# Substitutions in a nanobody against a Thauera head-tail connector protein

The target was a head-tail connector protein from Thauera, possibly a single domain of it: MSPSLTDLKAFLRVTHDDDDALLTRLMGSALREALAWMDDARLPAVPGPAVEVDLPEDVVQGAFLLVQADYDGDPAKREGYRKAACSLLRPYSKVL

The starting binder was this nanobody: QVQLQESGGGLVQPGGSLRLSCAASGSFRAILISGWYRQAPGKQREQVATIVLVGMASYADSVKGRFTISRDNAKNTVYLQMNSLKPEDTAVYYCNAEALISRHDSVDSWGQGTQVTVSS

In silico complex, binder last:
């Protein structure tokens, strides 16, 4: 099952709906960054319509941490969240 | 680049339904986030619904429970199912998408808009 906005909000411990649009935009940015870590063989092929990619749970978790880094108002925690995200994403980079 | 083609707009009575479609074409690796915005005359464009690559969606408060955004990845098409339409929903509806072109490059594209008119 694909992660939902409810799943992201539970991860962030957000209990209101006021930031739904913001969180969705942050998730889009997080996915762009997470996909940049993955080698090209795991990205959808380009010459036709894009195909939905079932992302590994670690990549989804990494994206959630990237959202947390940008959403949390504490700059001191931002680097920690980003380091944790990078640790989850690094194994998906193929060494060529 | 990426081209977006909207369809499905029209005239409908209050309480009725419409389904908007937004088909993406061109050269891209993935659609990261896409959605629907609307603009009524004399008003600013507002977000209606968005959906992210993994299926995560969000909605404006004014449409929650009435509108549903969905994707058909095989067709690179995003849909907006609009139920229980109200005169306040009258606007030009625009499709928007951010498409990943390469590992580090993306493009933000807009459709031409489709008119939705809700009146008796």

Residues are numbered sequentially along each chain, without an antibody numbering scheme. Nothing here was made or assayed, and all structures and binding effects are predictions.

The site centred on the target's helical surface around Thr24, Met27, Leu31 and Arg32, bordered by loops and the N-terminus. The starting nanobody rested its CDR2 on a largely hydrophobic patch there, while its Arg29, Lys64 and Glu98 formed salt bridges around the edges.

## Valine 54 to alanine and serine 58 to tyrosine

Changing valine 54 to alanine and serine 58 to tyrosine, both in CDR2, gave a predicted loss. Val54 had packed against the target's Pro3, Leu31 and Leu55, and Ser58 had hydrogen-bonded to its Thr24. Alanine could leave a gap and tyrosine could crowd the helix, but the mutant had no reliable pose to show either.

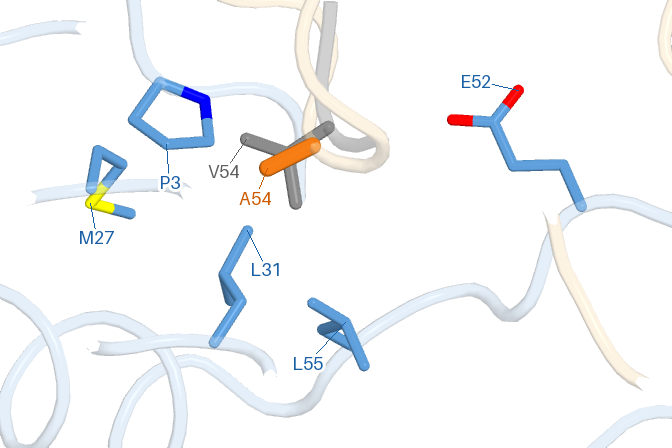
Valine 54 to alanine near target Pro3, Leu31 and Leu55, with the old side chain gray, the new one orange and target residues blue. Only one of the repeated predictions is pictured each time, with dashes for its possible hydrogen bonds; the discussion ignores those that don't recur across predictions.

## Alanine 30 to tyrosine

In CDR1, alanine 30 to tyrosine was predicted to strengthen binding. Alanine had only grazed the target's Pro44, whereas tyrosine packed against it and hydrogen-bonded to its backbone. A large ring with a polar tip apparently reached surface that a methyl group could not. This mutant became the best design so far.

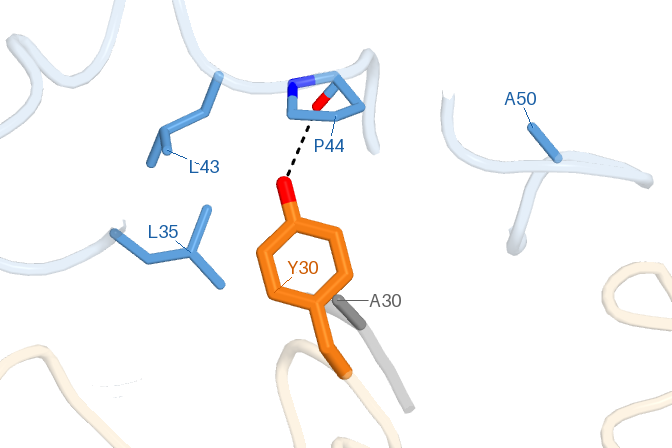
Alanine 30 to tyrosine near target Leu35, Leu43 and Pro44.

## Leucine 100 to glycine

With leucine 100 to glycine in CDR3, computed binding went down. Leucine had rested on the target's Leu35, but glycine kept no stable contact, and the binder's Tyr30 also lost its hydrogen bond. Leucine was retained, its hydrophobic cover probably being useful.

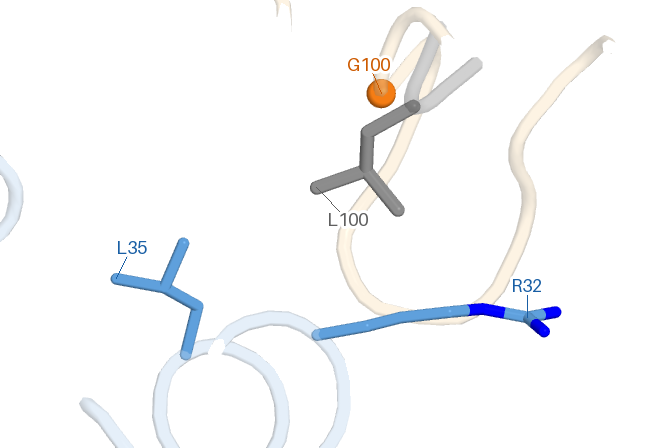
Leucine 100 to glycine near target Arg32 and Leu35.

## Arginine 29 to asparagine and glycine 55 to asparagine

Combining arginine 29 to asparagine in CDR1 with glycine 55 to asparagine in CDR2 brought a large predicted loss. The short, neutral Asn29 could not replace arginine's salt bridge to target Asp40. Asn55 gained a hydrogen bond to the backbone of target Ser2, but the binder's Tyr30 lost its hydrogen bond and Ile33 changed partners. The missing charge pair was a plausible cause, though untested alone. Neither substitution was kept.

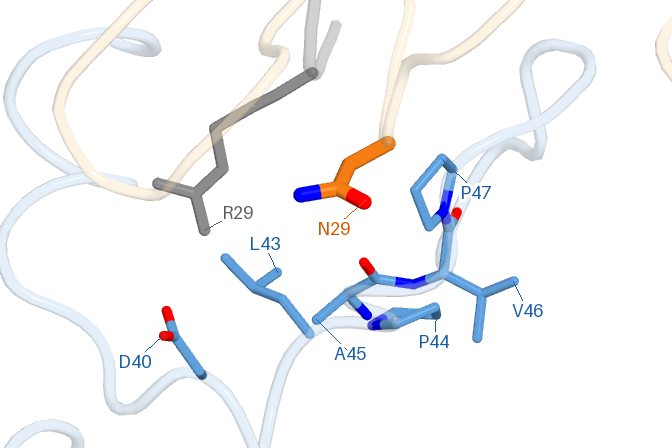
Arginine 29 to asparagine near target Asp40, Pro44 and Val46.

## Leucine 53 to tyrosine

The predicted effect of leucine 53 to tyrosine in CDR2 was negative. Both side chains packed against the target's Val53, so the local contacts did not explain the result. Farther away, the binder's Arg103 lost a hydrogen bond to the backbone of target Ala36. Leucine stayed.

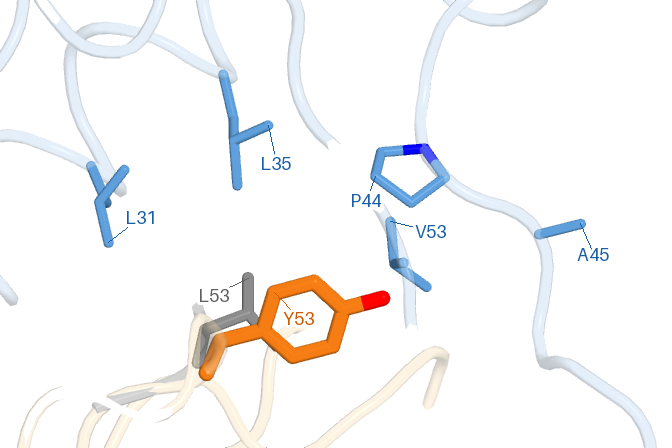
Leucine 53 to tyrosine near target Leu31, Leu35 and Val53.

## Leucine 53 to histidine and arginine 103 to tryptophan

A mutant carrying leucine 53 to histidine and, in CDR3, arginine 103 to tryptophan was expected to be a much weaker binder. Arg103 had hydrogen-bonded to the target backbone at Ala36 and Met38 and paired with Asp40. Tryptophan lacks that charge, and histidine is more polar than the leucine that had touched target Val53. With no dependable pose these remained possible explanations, and the pair was dropped.

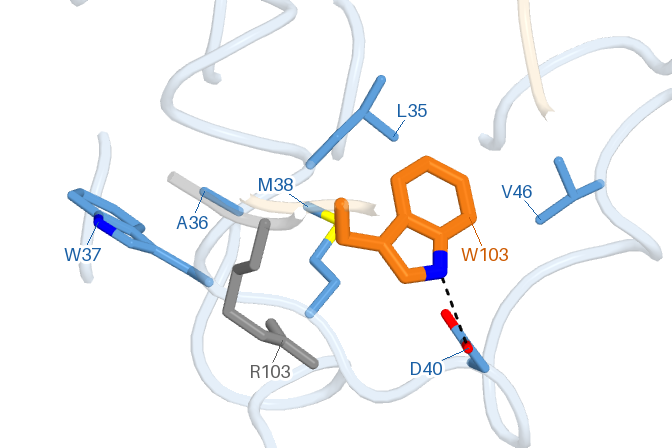
Arginine 103 to tryptophan near target Ala36, Met38 and Asp40.

## Valine 52 to threonine and leucine 100 to methionine

Together, valine 52 to threonine in CDR2 and leucine 100 to methionine in CDR3 produced a large predicted gain. Threonine, similar to valine in shape, stayed on target Met27 but left Thr24. The longer, flexible methionine covered target Ala36 as well as Leu35. Elsewhere, the binder's Leu53 formed a backbone-to-backbone hydrogen bond with target Val53, and framework Arg71 reached target Val51. The pair may have seated the nanobody more snugly, though their shares could not be separated. Both entered the best design so far.

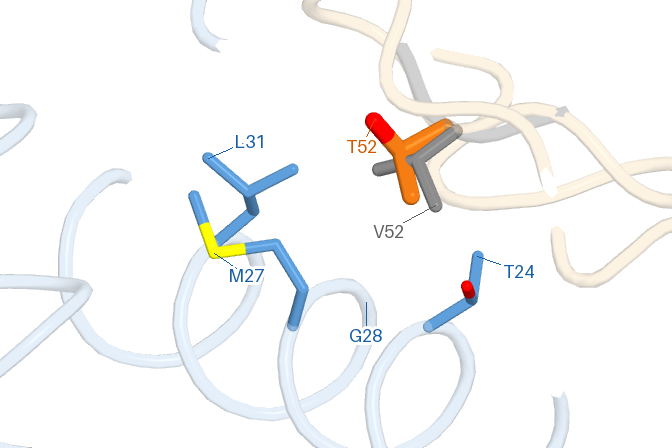
Valine 52 to threonine near target Thr24, Met27 and Leu31.

## Leucine 53 to glycine and valine 54 to threonine

Changing leucine 53 to glycine along with valine 54 to threonine was predicted to weaken binding. Leu53 had lain along target Val51, Glu52 and Val53, and glycine gave up both that packing and the backbone hydrogen bond. Thr54 still touched target Pro3 and Leu31 but no longer Leu55. New contacts from the binder's Arg29 apparently could not offset the thinner CDR2 packing, and the mutant was set aside.

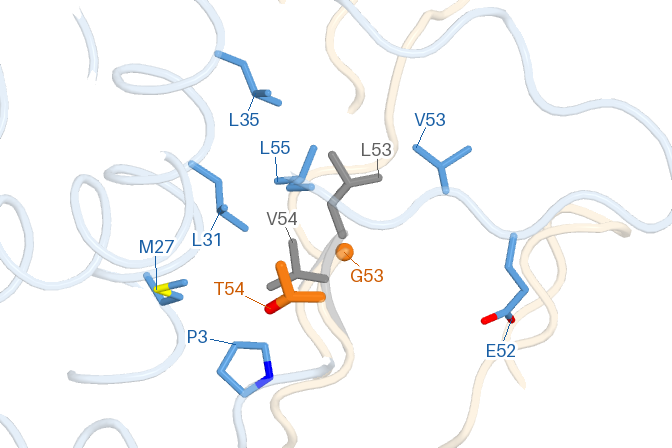
Leucine 53 to glycine and valine 54 to threonine near target Pro3, Leu31, Val53 and Leu55.

## Methionine 56 to glycine

Computed binding fell sharply with methionine 56 to glycine in CDR2. Methionine had nestled among the target's Pro3, Ser4, Leu5, Leu8, Met27 and Phe64. Glycine merely brushed the N-terminal residues, and the nanobody shifted, pulling its Val54 off target Leu31. This suggested that methionine anchored the pose, and it was retained.

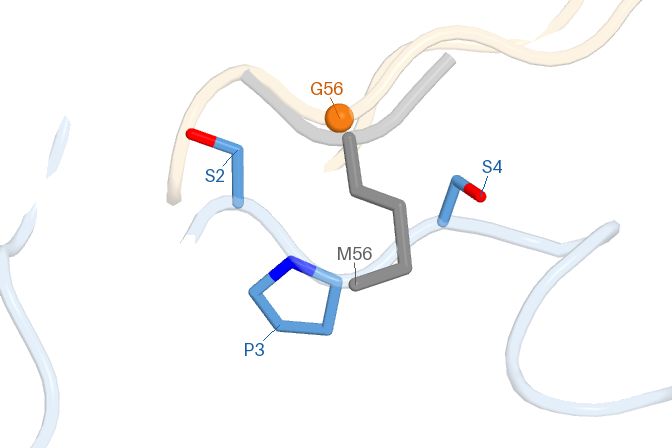
Methionine 56 to glycine near target Ser2, Pro3 and Ser4, with the old binder laid onto the new pose.

## Arginine 103 to lysine and aspartate 105 to glycine

Within CDR3, arginine 103 to lysine plus aspartate 105 to glycine had a positive predicted effect. Lysine kept the packing on target Ala36 and the hydrogen bond to the Met38 backbone. It lost the hydrogen bond to Ala36 but made a salt bridge with Asp40, which arginine had formed only in an earlier model. Position 105 scarcely met target Arg32 before or after. The charge pairing may have helped, as might a more flexible loop. Both substitutions were carried forward in the best design so far.

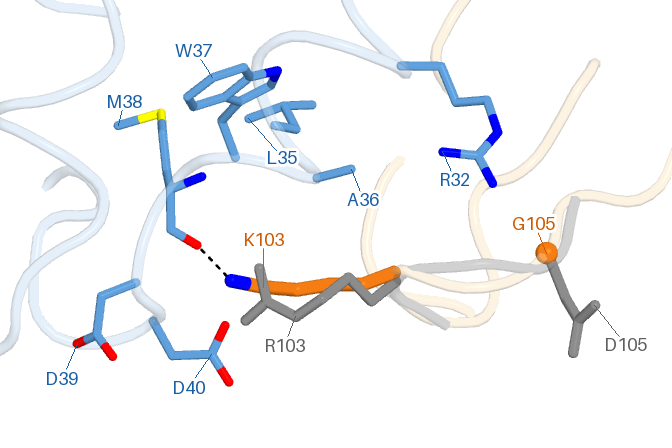
Arginine 103 to lysine and aspartate 105 to glycine near target Arg32, Ala36, Met38 and Asp40.

## Methionine 56 to serine

Methionine 56 to serine gave a large predicted loss and was not adopted. Serine only skimmed target Ser4, Leu5 and Thr24, leaving methionine's partners Leu8, Met27 and Phe64 untouched. As with glycine, the likely problem was the absence of a long nonpolar side chain to fill this hollow.

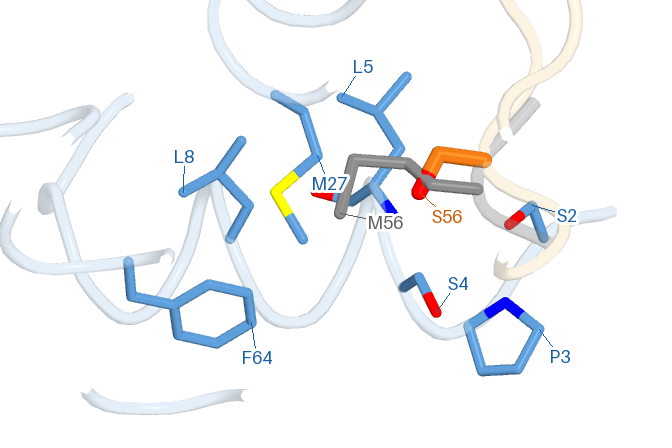
Methionine 56 to serine near target Leu5, Leu8, Met27 and Phe64.

## Tyrosine 30 to leucine and serine 58 to lysine

Pairing tyrosine 30 to leucine with serine 58 to lysine was predicted to weaken binding greatly. By this stage Tyr30 packed on target Leu35 and Val53, while Ser58 sat against target Asp20 and hydrogen-bonded to Thr24. The mutant could not be placed with confidence and was discarded. Both mutants that enlarged Ser58 lost a clear pose, hinting at limited room, but each carried another substitution.

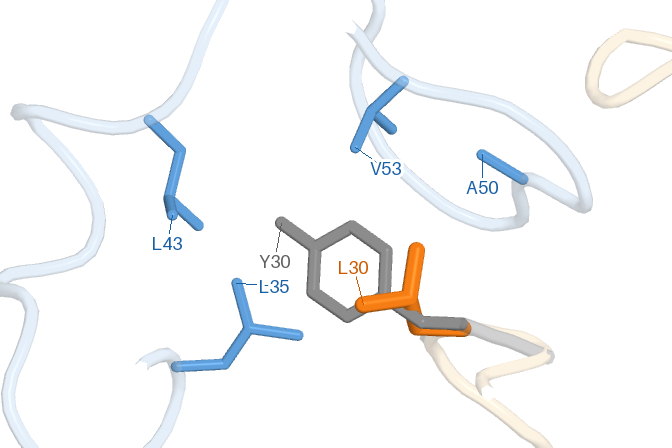
Tyrosine 30 to leucine near target Leu35 and Val53, with the mutant laid onto the earlier design's pose.

## Leucine 32 to phenylalanine and threonine 52 to glycine

With leucine 32 to phenylalanine in CDR1 and threonine 52 to glycine in CDR2, computed binding went down steeply. The binder's Leu32 had packed on target Leu31 and Arg32, and its Thr52 on Met27. Adding bulk at one spot while removing it at another may have spoiled the fit to the helix, but the pose was too uncertain to tell. Neither was kept.

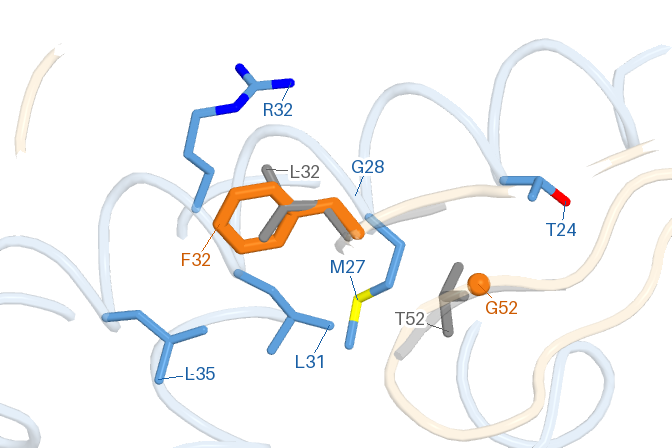
Leucine 32 to phenylalanine and threonine 52 to glycine near target Met27, Leu31 and Arg32.

## Isoleucine 33 to tyrosine and leucine 53 to isoleucine

The mutant with isoleucine 33 to tyrosine in CDR1 and leucine 53 to isoleucine in CDR2 was expected to bind far more weakly. Ile33 had fitted against target Thr24, Arg25 and Gly28, whereas tyrosine engaged only Arg25, albeit with a hydrogen bond. Ile53 kept its hold on target Val53 and gained Leu31, but left Val51 and Glu52. The binder's Arg29 and Ile31 also lost their backbone hydrogen bonds to target Ala50, suggesting that CDR1 had been unseated. The best design so far stood.

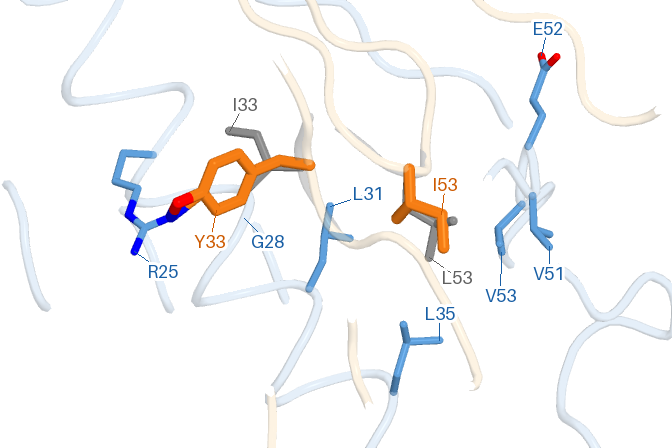
Isoleucine 33 to tyrosine and leucine 53 to isoleucine near target Arg25, Gly28, Val51 and Val53.

## Tyrosine 30 to asparagine and serine 106 to glutamate

A large predicted loss followed tyrosine 30 to asparagine combined with serine 106 to glutamate in CDR3. Asparagine touched target Leu35 but, unlike tyrosine, missed Val53, and CDR1 again lost its backbone bonds to target Ala50. Glu106 packed on target Arg32, which serine had hardly reached, without forming a salt bridge. The tyrosine ring may have braced CDR1, although this pair could not establish that. Both substitutions were dropped.

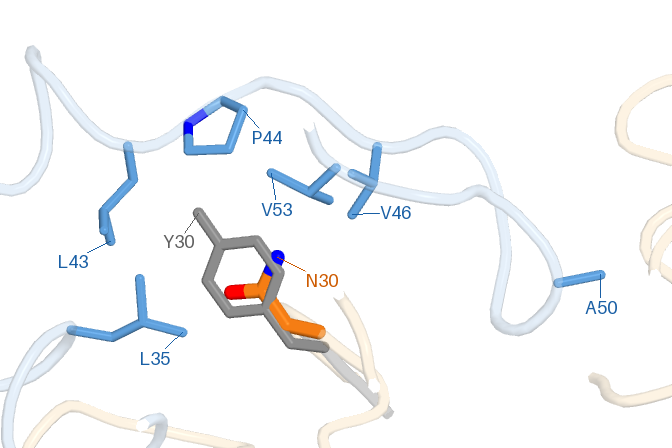
Tyrosine 30 to asparagine near target Leu35, Ala50 and Val53.

## Isoleucine 33 to phenylalanine and glycine 105 to glutamine

For isoleucine 33 to phenylalanine with glycine 105 to glutamine, the predicted effect was strongly negative. Phenylalanine kept target Thr24 and Arg25 but lost Gly28, and Gln105 found no lasting partner. The binder's Glu98 gained a salt bridge with target Arg32, yet its Arg29 lost the backbone bond to target Ala50. Like tyrosine, phenylalanine may have been too bulky to sit close to the helix, though neither was tried alone. This pair was not kept.

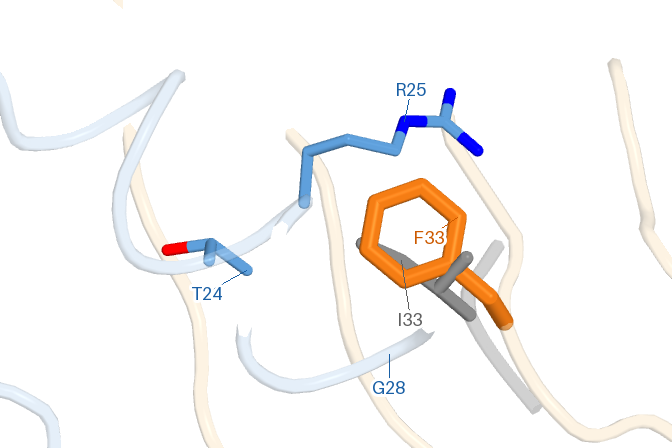
Isoleucine 33 to phenylalanine near target Thr24, Arg25 and Gly28.

## The resulting nanobody

The best design overall carried alanine 30 to tyrosine, valine 52 to threonine, leucine 100 to methionine, arginine 103 to lysine and aspartate 105 to glycine. It had a confidently modelled interface and was expected to be a much stronger binder than the starting nanobody.

Its sequence was: QVQLQESGGGLVQPGGSLRLSCAASGSFRYILISGWYRQAPGKQREQVATITLVGMASYADSVKGRFTISRDNAKNTVYLQMNSLKPEDTAVYYCNAEAMISKHGSVDSWGQGTQVTVSS

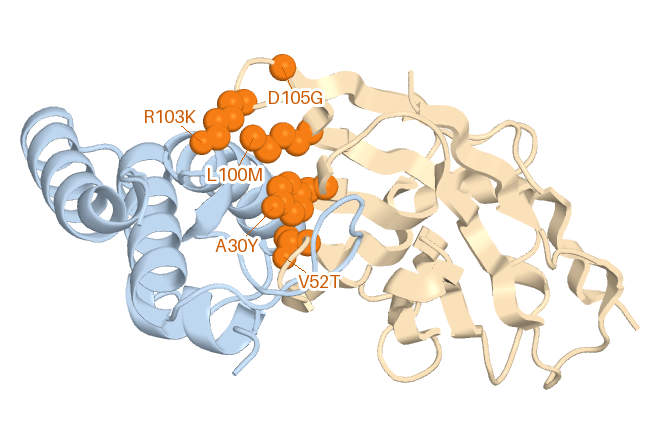
The whole final complex, with the target pale blue, the binder pale orange and the side chains that differ from the start as orange spheres.

## What the target wants from a binder

The predictions favored hydrophobic packing bordered by polar contacts. The clearest preferences came from single substitutions: a long nonpolar Met56 among target Leu5, Leu8, Met27 and Phe64, tyrosine over alanine at binder position 30, and leucine over tyrosine at 53. Position 100 suited a hydrophobic side chain on target Leu35, with methionine in the best design.

Evidence from paired substitutions was less certain. It favored aliphatic Leu32, Ile33 and Val54 and compact Thr52 and Ser58 on the binder, with positive charges at 29 and 103 facing target Asp40. The final model also relied on backbone hydrogen bonds to target Ala50 and Val53, and on framework salt bridges from Lys64 to target Asp17 and Asp20 and from Arg71 to target Glu52.

The predictions argued against shrinking binder positions 56 or 100 and, more tentatively, against aromatic rings at 32 or 33, bulk at 58, or removing the charges near target Asp40.